Side-chain preferences of a minibinder against a DUF1289 domain-containing protein

The target was a DUF1289 domain-containing protein from Gammaproteobacteria, represented by the sequence: MTQISRSQGESSPRKPDVPTAMRDLIQTLRATLPFGVPEAQICSGNCQGCSRTLLDFLESELDDWERRLAAGERLGLSEFSRLIQTSHKVRRVLIRNGLLAAGD

The starting minibinder had the sequence: SRRERLRALSEEEKERLVERQRELFIGFVRFVVREAKEGKFSPEERARLRAFLRREERRHVAILRRLAEEAGLSPEEAVERFEADVDALIAALQ

Predicted complex (target, then binder):
Amino acid sequence: MTQISRSQGESSPRKPDVPTAMRDLIQTLRATLPFGVPEAQICSGNCQGCSRTLLDFLESELDDWERRLAAGERLGLSEFSRLIQTSHKVRRVLIRNGLLAAGD
Amino acid sequence: SRRERLRALSEEEKERLVERQRELFIGFVRFVVREAKEGKFSPEERARLRAFLRREERRHVAILRRLAEEAGLSPEEAVERFEADVDALIAALQ
């Protein structure tokens, strides 16, 4: 018999391609982070510093990626992974400053 | 109107309003720099954040100048040393 059985190769079925995964991530971030909350509601506490600037930074990153994706730019797993890591860092800052609930 | 409310302020109150706006942005930058260091943002993330903060700095210079003009104060004095102070904070994002 010419074919040796392969036990490896656990398929990754149903994983979206990287551009689709990126669009899904961006949609999730826009839906779960307080981008649309007025500055007065976010920055009412002076001692917490204003996390609005970090939100604005992350939002500008999302807008940039959406534009690049619409233009057909190819991206790899490294760009996707970096956005995930940056978004987690921003989320942690928001949670620490009471601007986002940890379980939501 | 906002212009009418600004004109009703004393000169000391107008100056405090401009200084408060200036210090708010400096505080935002200081907060962001501290959080990026504590959150261990990568060098690449820090470079992107520095570029963003410089764009925001230019916008806030325009805001400070407009606020001073509407209050009847010197726009040049309102932004004096502001860019240098912000640039020093951004440089700490190395």
């Amino acid at each position: 018999m010419t074919q040796i059985s392969r036990s490896q190769g656990e398929s990754s079925p149903r994983k979206p391609d990287v551009p689709t995964a990126m669009r899904d991530l961006i949609q999730t971030l826009r839906a779960t982070l307080p981008f649309g909350v007025p500055e007065a509601q976010i920055c009412s506490g002076n001692c917490q510093g204003c996390s609005r600037t970090l939100l604005d930074f992350l939002e500008s990153e999302l807008d940039d990626w959406e534009r690049r994706l619409a233009a057909g730019e190819r991206l790899g797993l490294s760009e996707f992974s970096r956005l995930i890591q940056t978004s987690h860092k921003v989320r942690r800052v928001l949670i620490r400053n009471g601007l986002l609930a940890a379980g939501d | 109107s906002r212009r009418e409310r600004l004109r009703a302020l004393s000169e000391e109150e107008k100056e405090r309003l401009v200084e408060r706006q200036r210090e708010l942005f400096i505080g935002f930058v200081r907060f962001v720099v501290r959080e990026a260091k504590e959150g261990k943002f990568s060098p690449e993330e820090r470079a992107r954040l520095r570029a963003f903060l410089r764009r925001e700095e230019r916008r806030h210079v325009a805001i400070l100048r407009r606020l001073a003009e509407e209050a009847g104060l010197s726009p040049e004095e309102a932004v004096e040393r502001f860019e240098a102070d912000v640039d020093a904070l951004i440089a700490a994002l190395q």

All structures and effects on binding were computed predictions, not measurements.

The first trial, Phe31Glu in the binder's second helix, was predicted to strongly disfavor complex formation. Phe31 had rested against the target loop from Gln48 to Ser51 and against target Val93 and Asn97, whereas the variant could not be placed reliably. A charged carboxylate was probably a poor substitute for a ring spanning loop and helix. The starting design remained the incumbent.

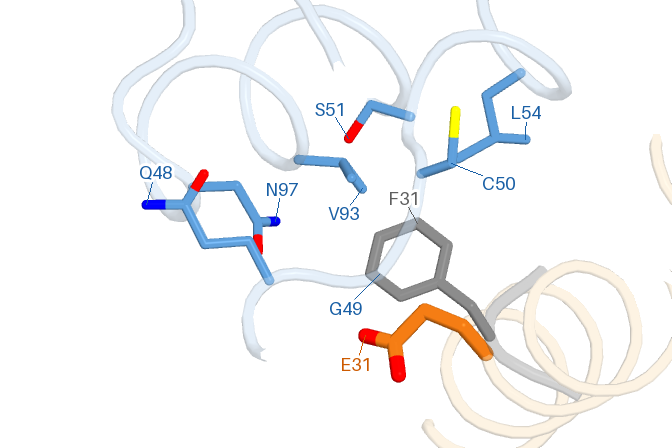
Phe31Glu overlaid on the earlier pose, with the old side chain gray, the new one orange, and target residues, including Gln48 to Ser51, Val93 and Asn97, blue. Here and below, any dashes link polar atoms that lie close in one sampled model; the text follows the consensus of the predictions, so the two can differ.

Introducing Phe52Tyr into the binder's third helix greatly decreased its predicted affinity. Phe52 had packed against target Asp56, Phe57 and Ser60, and no dependable binding mode emerged with tyrosine. The only addition was a hydroxyl, suggesting little tolerance for extra length or polarity.

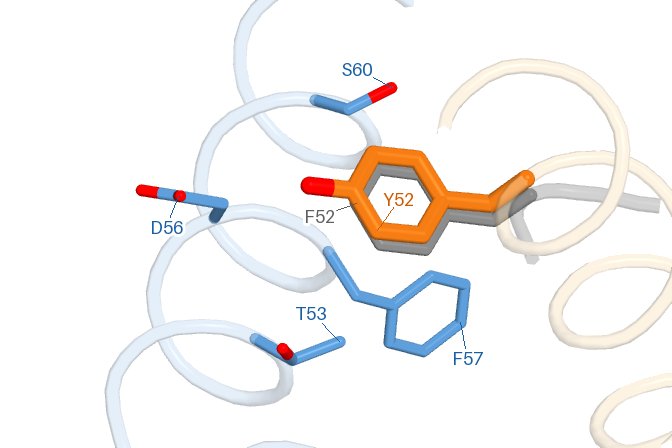
Phe52Tyr beside target Thr53, Asp56, Phe57 and Ser60.

The variant Phe41Arg, in a binder loop, gave a predicted loss of affinity. The ring had lain against target Lys89, while the variant's placement was uncertain. Arginine may have been a poorer partner for the lysine's hydrocarbon stem, besides bringing like charges together.

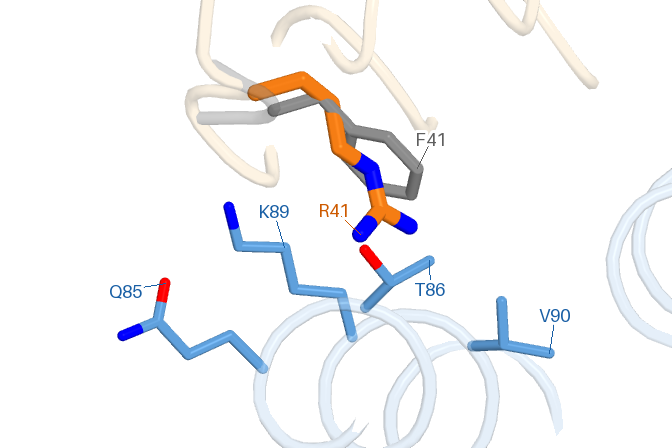
Phe41Arg overlaid on the earlier pose, with target Gln85, Thr86, Lys89 and Val90.

Assessed against the target, Arg48Asp in the third helix showed a large loss in computed affinity. Arg48 had contacted target Phe57 and formed a salt bridge with Glu61. The variant had no well-defined complex, plausibly because aspartate was too short for that packing and would repel the glutamate.

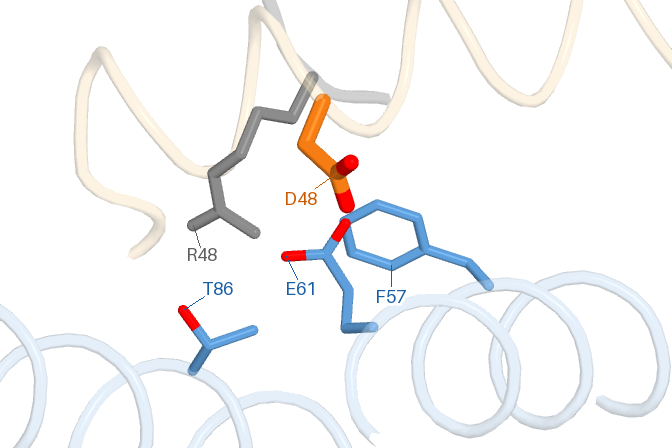
Arg48Asp overlaid on the earlier pose, with target Phe57, Glu61 and Thr86.

The next trial evaluated Glu35Val in the second helix, which severely hurt modelled binding. Glu35 had touched target Val93 and paired with the charge of Arg96. Valine could offer no polar interaction, which may explain why the variant lacked a convincing binding mode.

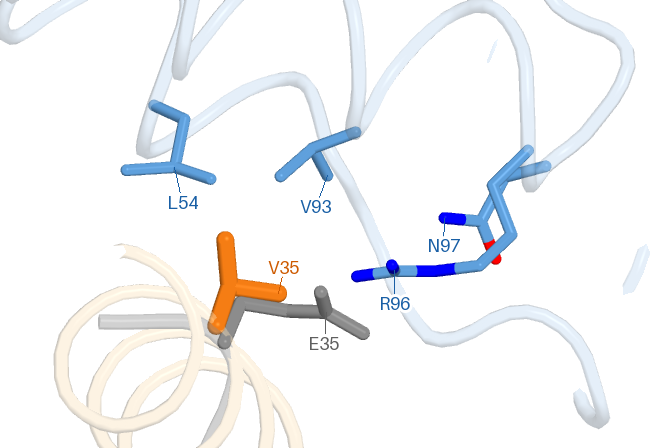
Glu35Val overlaid on the earlier pose, with target Leu54, Val93, Arg96 and Asn97.

With Gly39Tyr applied at the end of the second helix, predicted binding was enhanced. Glycine had only grazed target Lys89, whereas tyrosine lay against Lys89, Arg92 and Val93 and hydrogen-bonded to Arg96. Binder Glu38 also gained a salt bridge to target Arg96, and binder Phe31 exchanged target Gln48 and Gly49 for Cys47. Broader coverage of the target helix probably helped, and this variant became the incumbent.

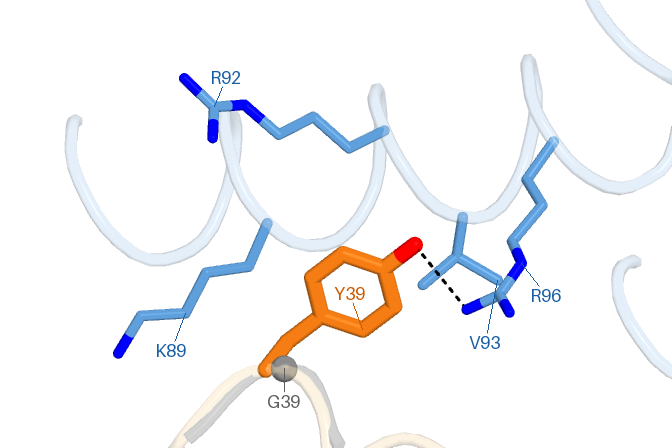
Gly39Tyr beside target Lys89, Arg92, Val93 and Arg96.

On this background, Phe52Ile was expected to weigh heavily against complex formation. No trustworthy arrangement replaced the ring's contacts with target Asp56, Phe57 and Ser60. Together with the tyrosine result, this suggested that the site preferred a flat, unsubstituted ring, and that hydrophobicity alone was insufficient.

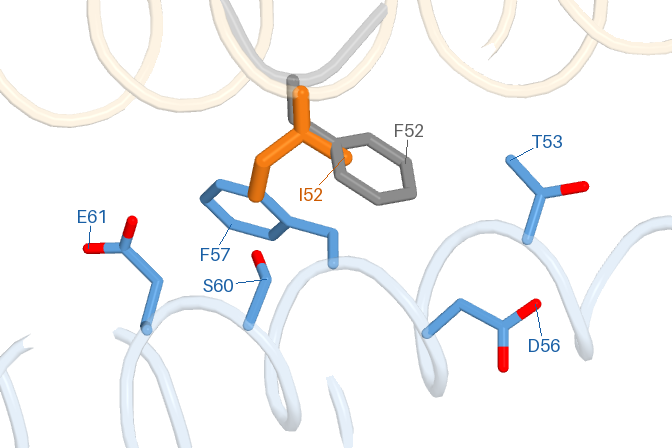
Phe52Ile overlaid on the earlier pose, near target Asp56, Phe57 and Ser60.

Introducing Glu45Asn into the third helix sharply lowered computed affinity. Glu45 had made a hydrogen bond to target Thr86 and a salt bridge to Lys89. The variant's position was unresolved, but a shorter, neutral side chain presumably could not sustain both interactions.

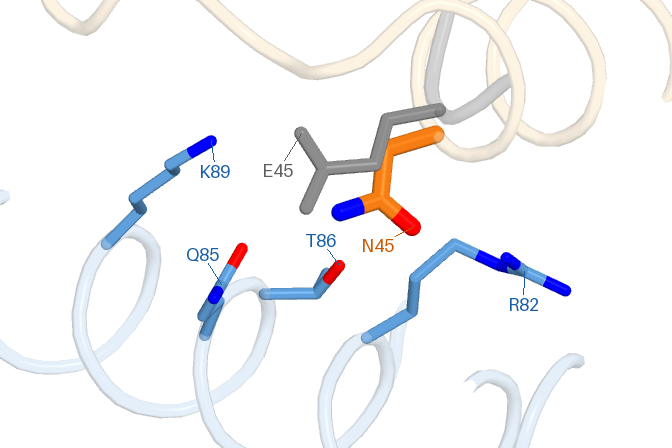
Glu45Asn overlaid on the earlier pose, with target Arg82, Gln85, Thr86 and Lys89.

At the same position, Glu45Tyr led to a large predicted loss of affinity, again without a reliable complex. Tyrosine offered length and a hydroxyl but, like asparagine, no negative charge for target Lys89. Both results pointed to a need for the carboxylate.

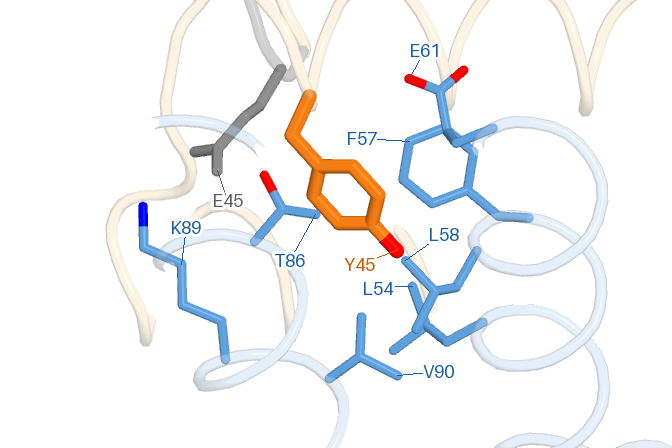
Glu45Tyr overlaid on the earlier pose, near target Phe57, Thr86 and Lys89.

Phe41Glu, modelled against the target, showed a steep loss in affinity. It removed the ring beside target Lys89 and left the binding mode uncertain, despite supplying a complementary charge. Since both arginine and glutamate fared poorly, lost nonpolar packing was a likelier common cause than charge repulsion.

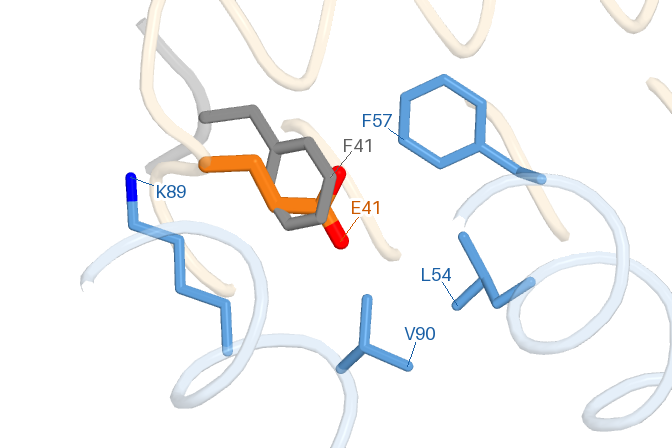
Phe41Glu overlaid on the earlier pose, with target Leu54, Phe57, Lys89 and Val90.

Binding was next computed for Val32Ala in the second helix, which helped greatly. Valine had pressed against target Thr53 and Leu54, which alanine only brushed, and binder Phe31 lost contact with target Cys47 and Asn97. These contacts did not explain the gain, although the branched valine may have crowded the target helix. The incumbent now carried Ala32 and Tyr39.

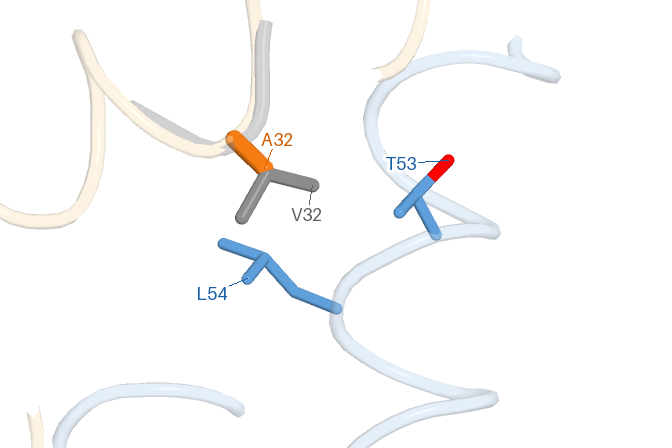
Val32Ala beside target Thr53 and Leu54.

With the reversion Tyr39Gly applied, binding was predicted to improve. Tyrosine's packing against target Arg92 and Val93 gave way to glancing contact with Lys89 and Val93, and the binder shifted. Its Phe31, Ala32 and Phe41 gained contacts with target Gly49, Thr53 and Leu54, respectively. Meanwhile its Phe28 left target Cys50, its Phe31 left Val93, and its Glu35 lost the salt bridge to Arg96. The value of tyrosine thus seemed to depend on context: with Ala32 present, removing it may have allowed a better seating. This variant became the incumbent.

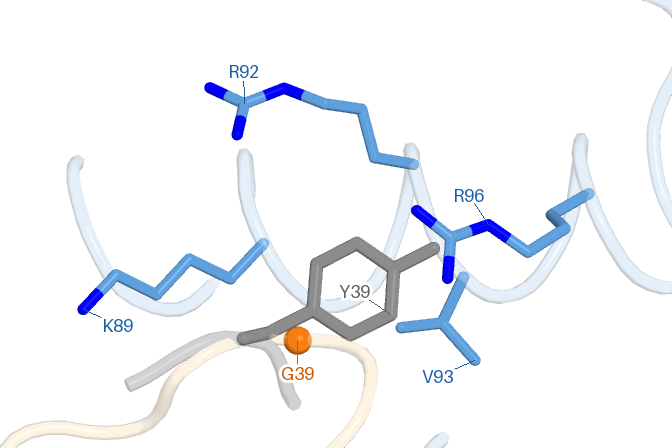
Tyr39Gly beside target Lys89, Arg92, Val93 and Arg96.

Ile26Leu, in the second helix, was predicted to leave complex formation essentially unaffected. Neither side chain engaged the target consistently, and the mutation was not kept.

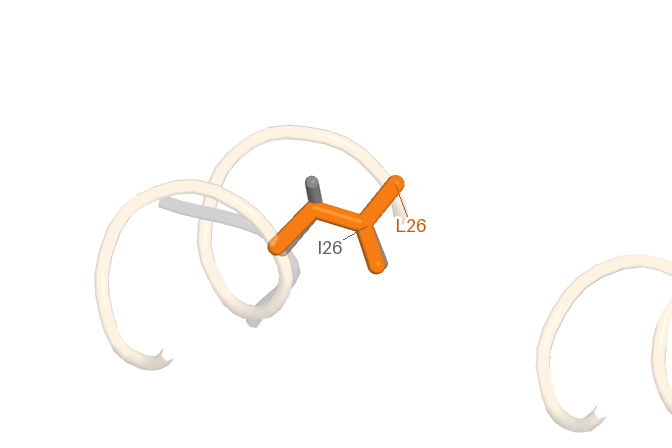
Ile26Leu, with no target residue near enough to draw.

Introducing Arg48Lys greatly decreased modelled affinity. Lysine preserved the packing against target Phe57 and the salt bridge to Glu61, but lacked the hydrogen bond to Thr86 that arginine made in the incumbent. The binder also moved, so that its Ala32 left target Thr53 and its Phe41 left Leu54 and Phe57. Renewed contact between binder Phe31 and target Val93 did not compensate, nor did salt bridges from binder Glu35 and Glu44 to target Arg96 and Arg82. Beyond positive charge, the site apparently needed arginine's branched guanidinium group, which can engage several partners at once.

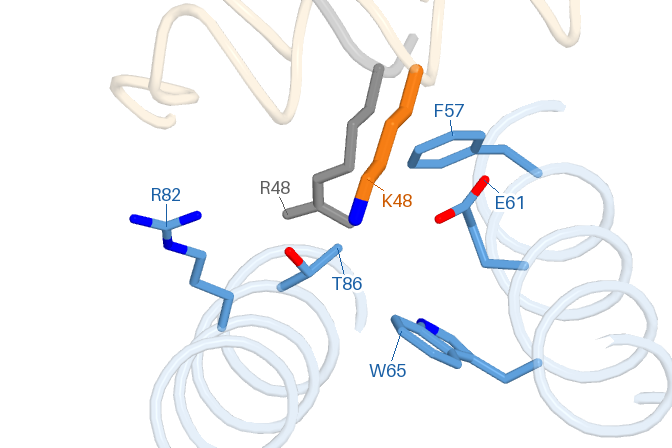
Arg48Lys beside target Phe57, Glu61, Trp65, Arg82 and Thr86.

The loop variant Lys40Glu roughly matched the incumbent in predicted affinity and was not adopted. Both residues hydrogen-bonded to target Lys89 through the binder backbone, which probably explained the tolerance of a charge reversal.

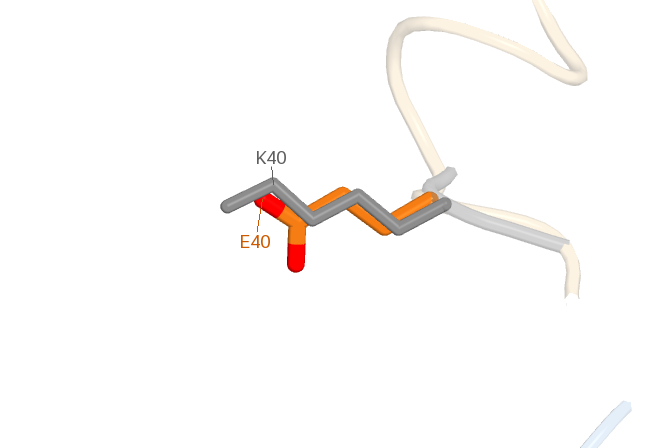
Lys40Glu, with no target residue close enough to show.

Tested against the target, Glu35Gln produced a large loss in predicted affinity. Glutamine retained the packing against target Leu54 and Val93 but lost the hydrogen bond to Asn97, while binder Phe31 parted from target Gly49. As with valine, the missing carboxylate seemed responsible, since even a side chain of similar shape could not replace it.

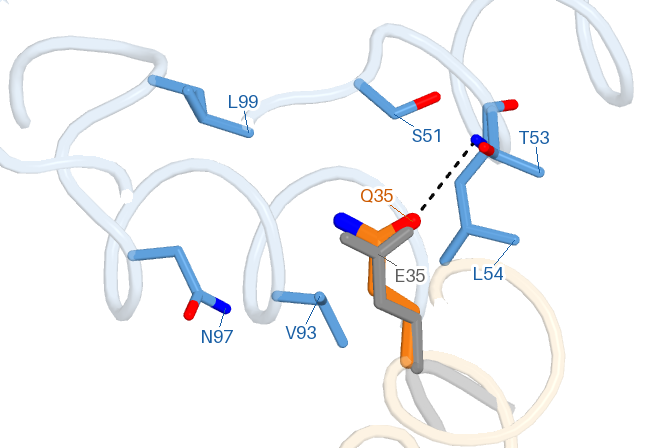
Glu35Gln near target Ser51, Leu54, Val93 and Asn97.

Binding was evaluated for Glu15Arg in the second helix, which neither helped nor hurt appreciably in the prediction. Neither residue made lasting contact with the target. Elsewhere, binder Phe31 traded target Gly49 and Ser51 for Cys47, binder Glu35 hydrogen-bonded to the backbone of target Ser51, and binder Glu38 reached target Val93. These rearrangements brought no clear net benefit, and the incumbent stood.

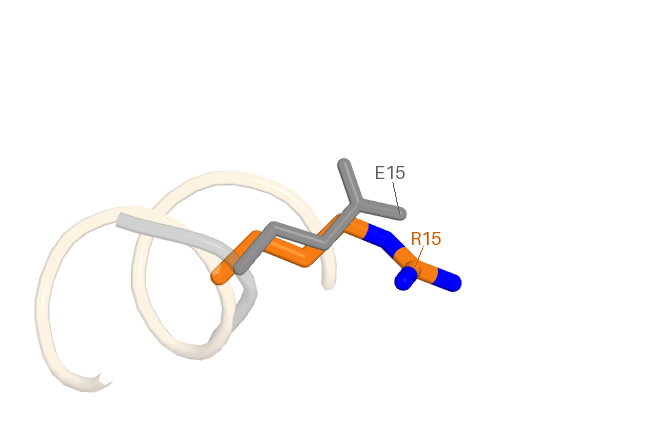
Glu15Arg, with no target residue near enough to include.

The best design overall differed from the start only by Val32Ala, as position 39 had returned to glycine. It had a confidently modelled interface and was predicted to bind far better than the start. Its sequence was: SRRERLRALSEEEKERLVERQRELFIGFVRFAVREAKEGKFSPEERARLRAFLRREERRHVAILRRLAEEAGLSPEEAVERFEADVDALIAALQ

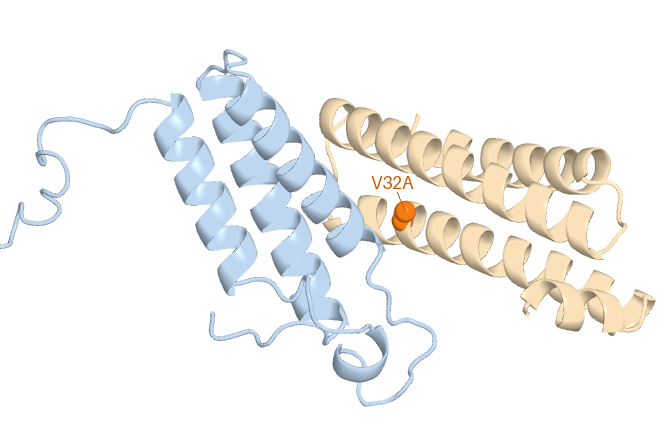
The final complex, with the target pale blue, the binder pale orange and the Val32Ala side chain as orange spheres.

Taken together, the predictions favored three phenylalanines on the binder: Phe31 against the target loop around Gln48 to Ser51, Phe41 against target Leu54, Phe57 and Lys89, and Phe52 against target Asp56, Phe57 and Ser60. They also favored specific charged side chains, with binder Glu35 reaching target Asn97, binder Glu45 engaging target Thr86 and Lys89, and binder Arg48 linking target Glu61 and Thr86. Binder Phe28, Glu44 and Leu49 made contacts too, but were never varied.

Facing target Thr53, the predictions preferred a small alanine to valine at binder position 32 and, alongside it, glycine to tyrosine at 39. Positions 15, 26 and 40 tolerated the substitutions tried. The predictions argued against charged replacements for the rings at 31 and 41, a hydroxylated or branched aliphatic side chain at 52, loss of the carboxylate at 35 or 45, and exchange of Arg48 even for lysine.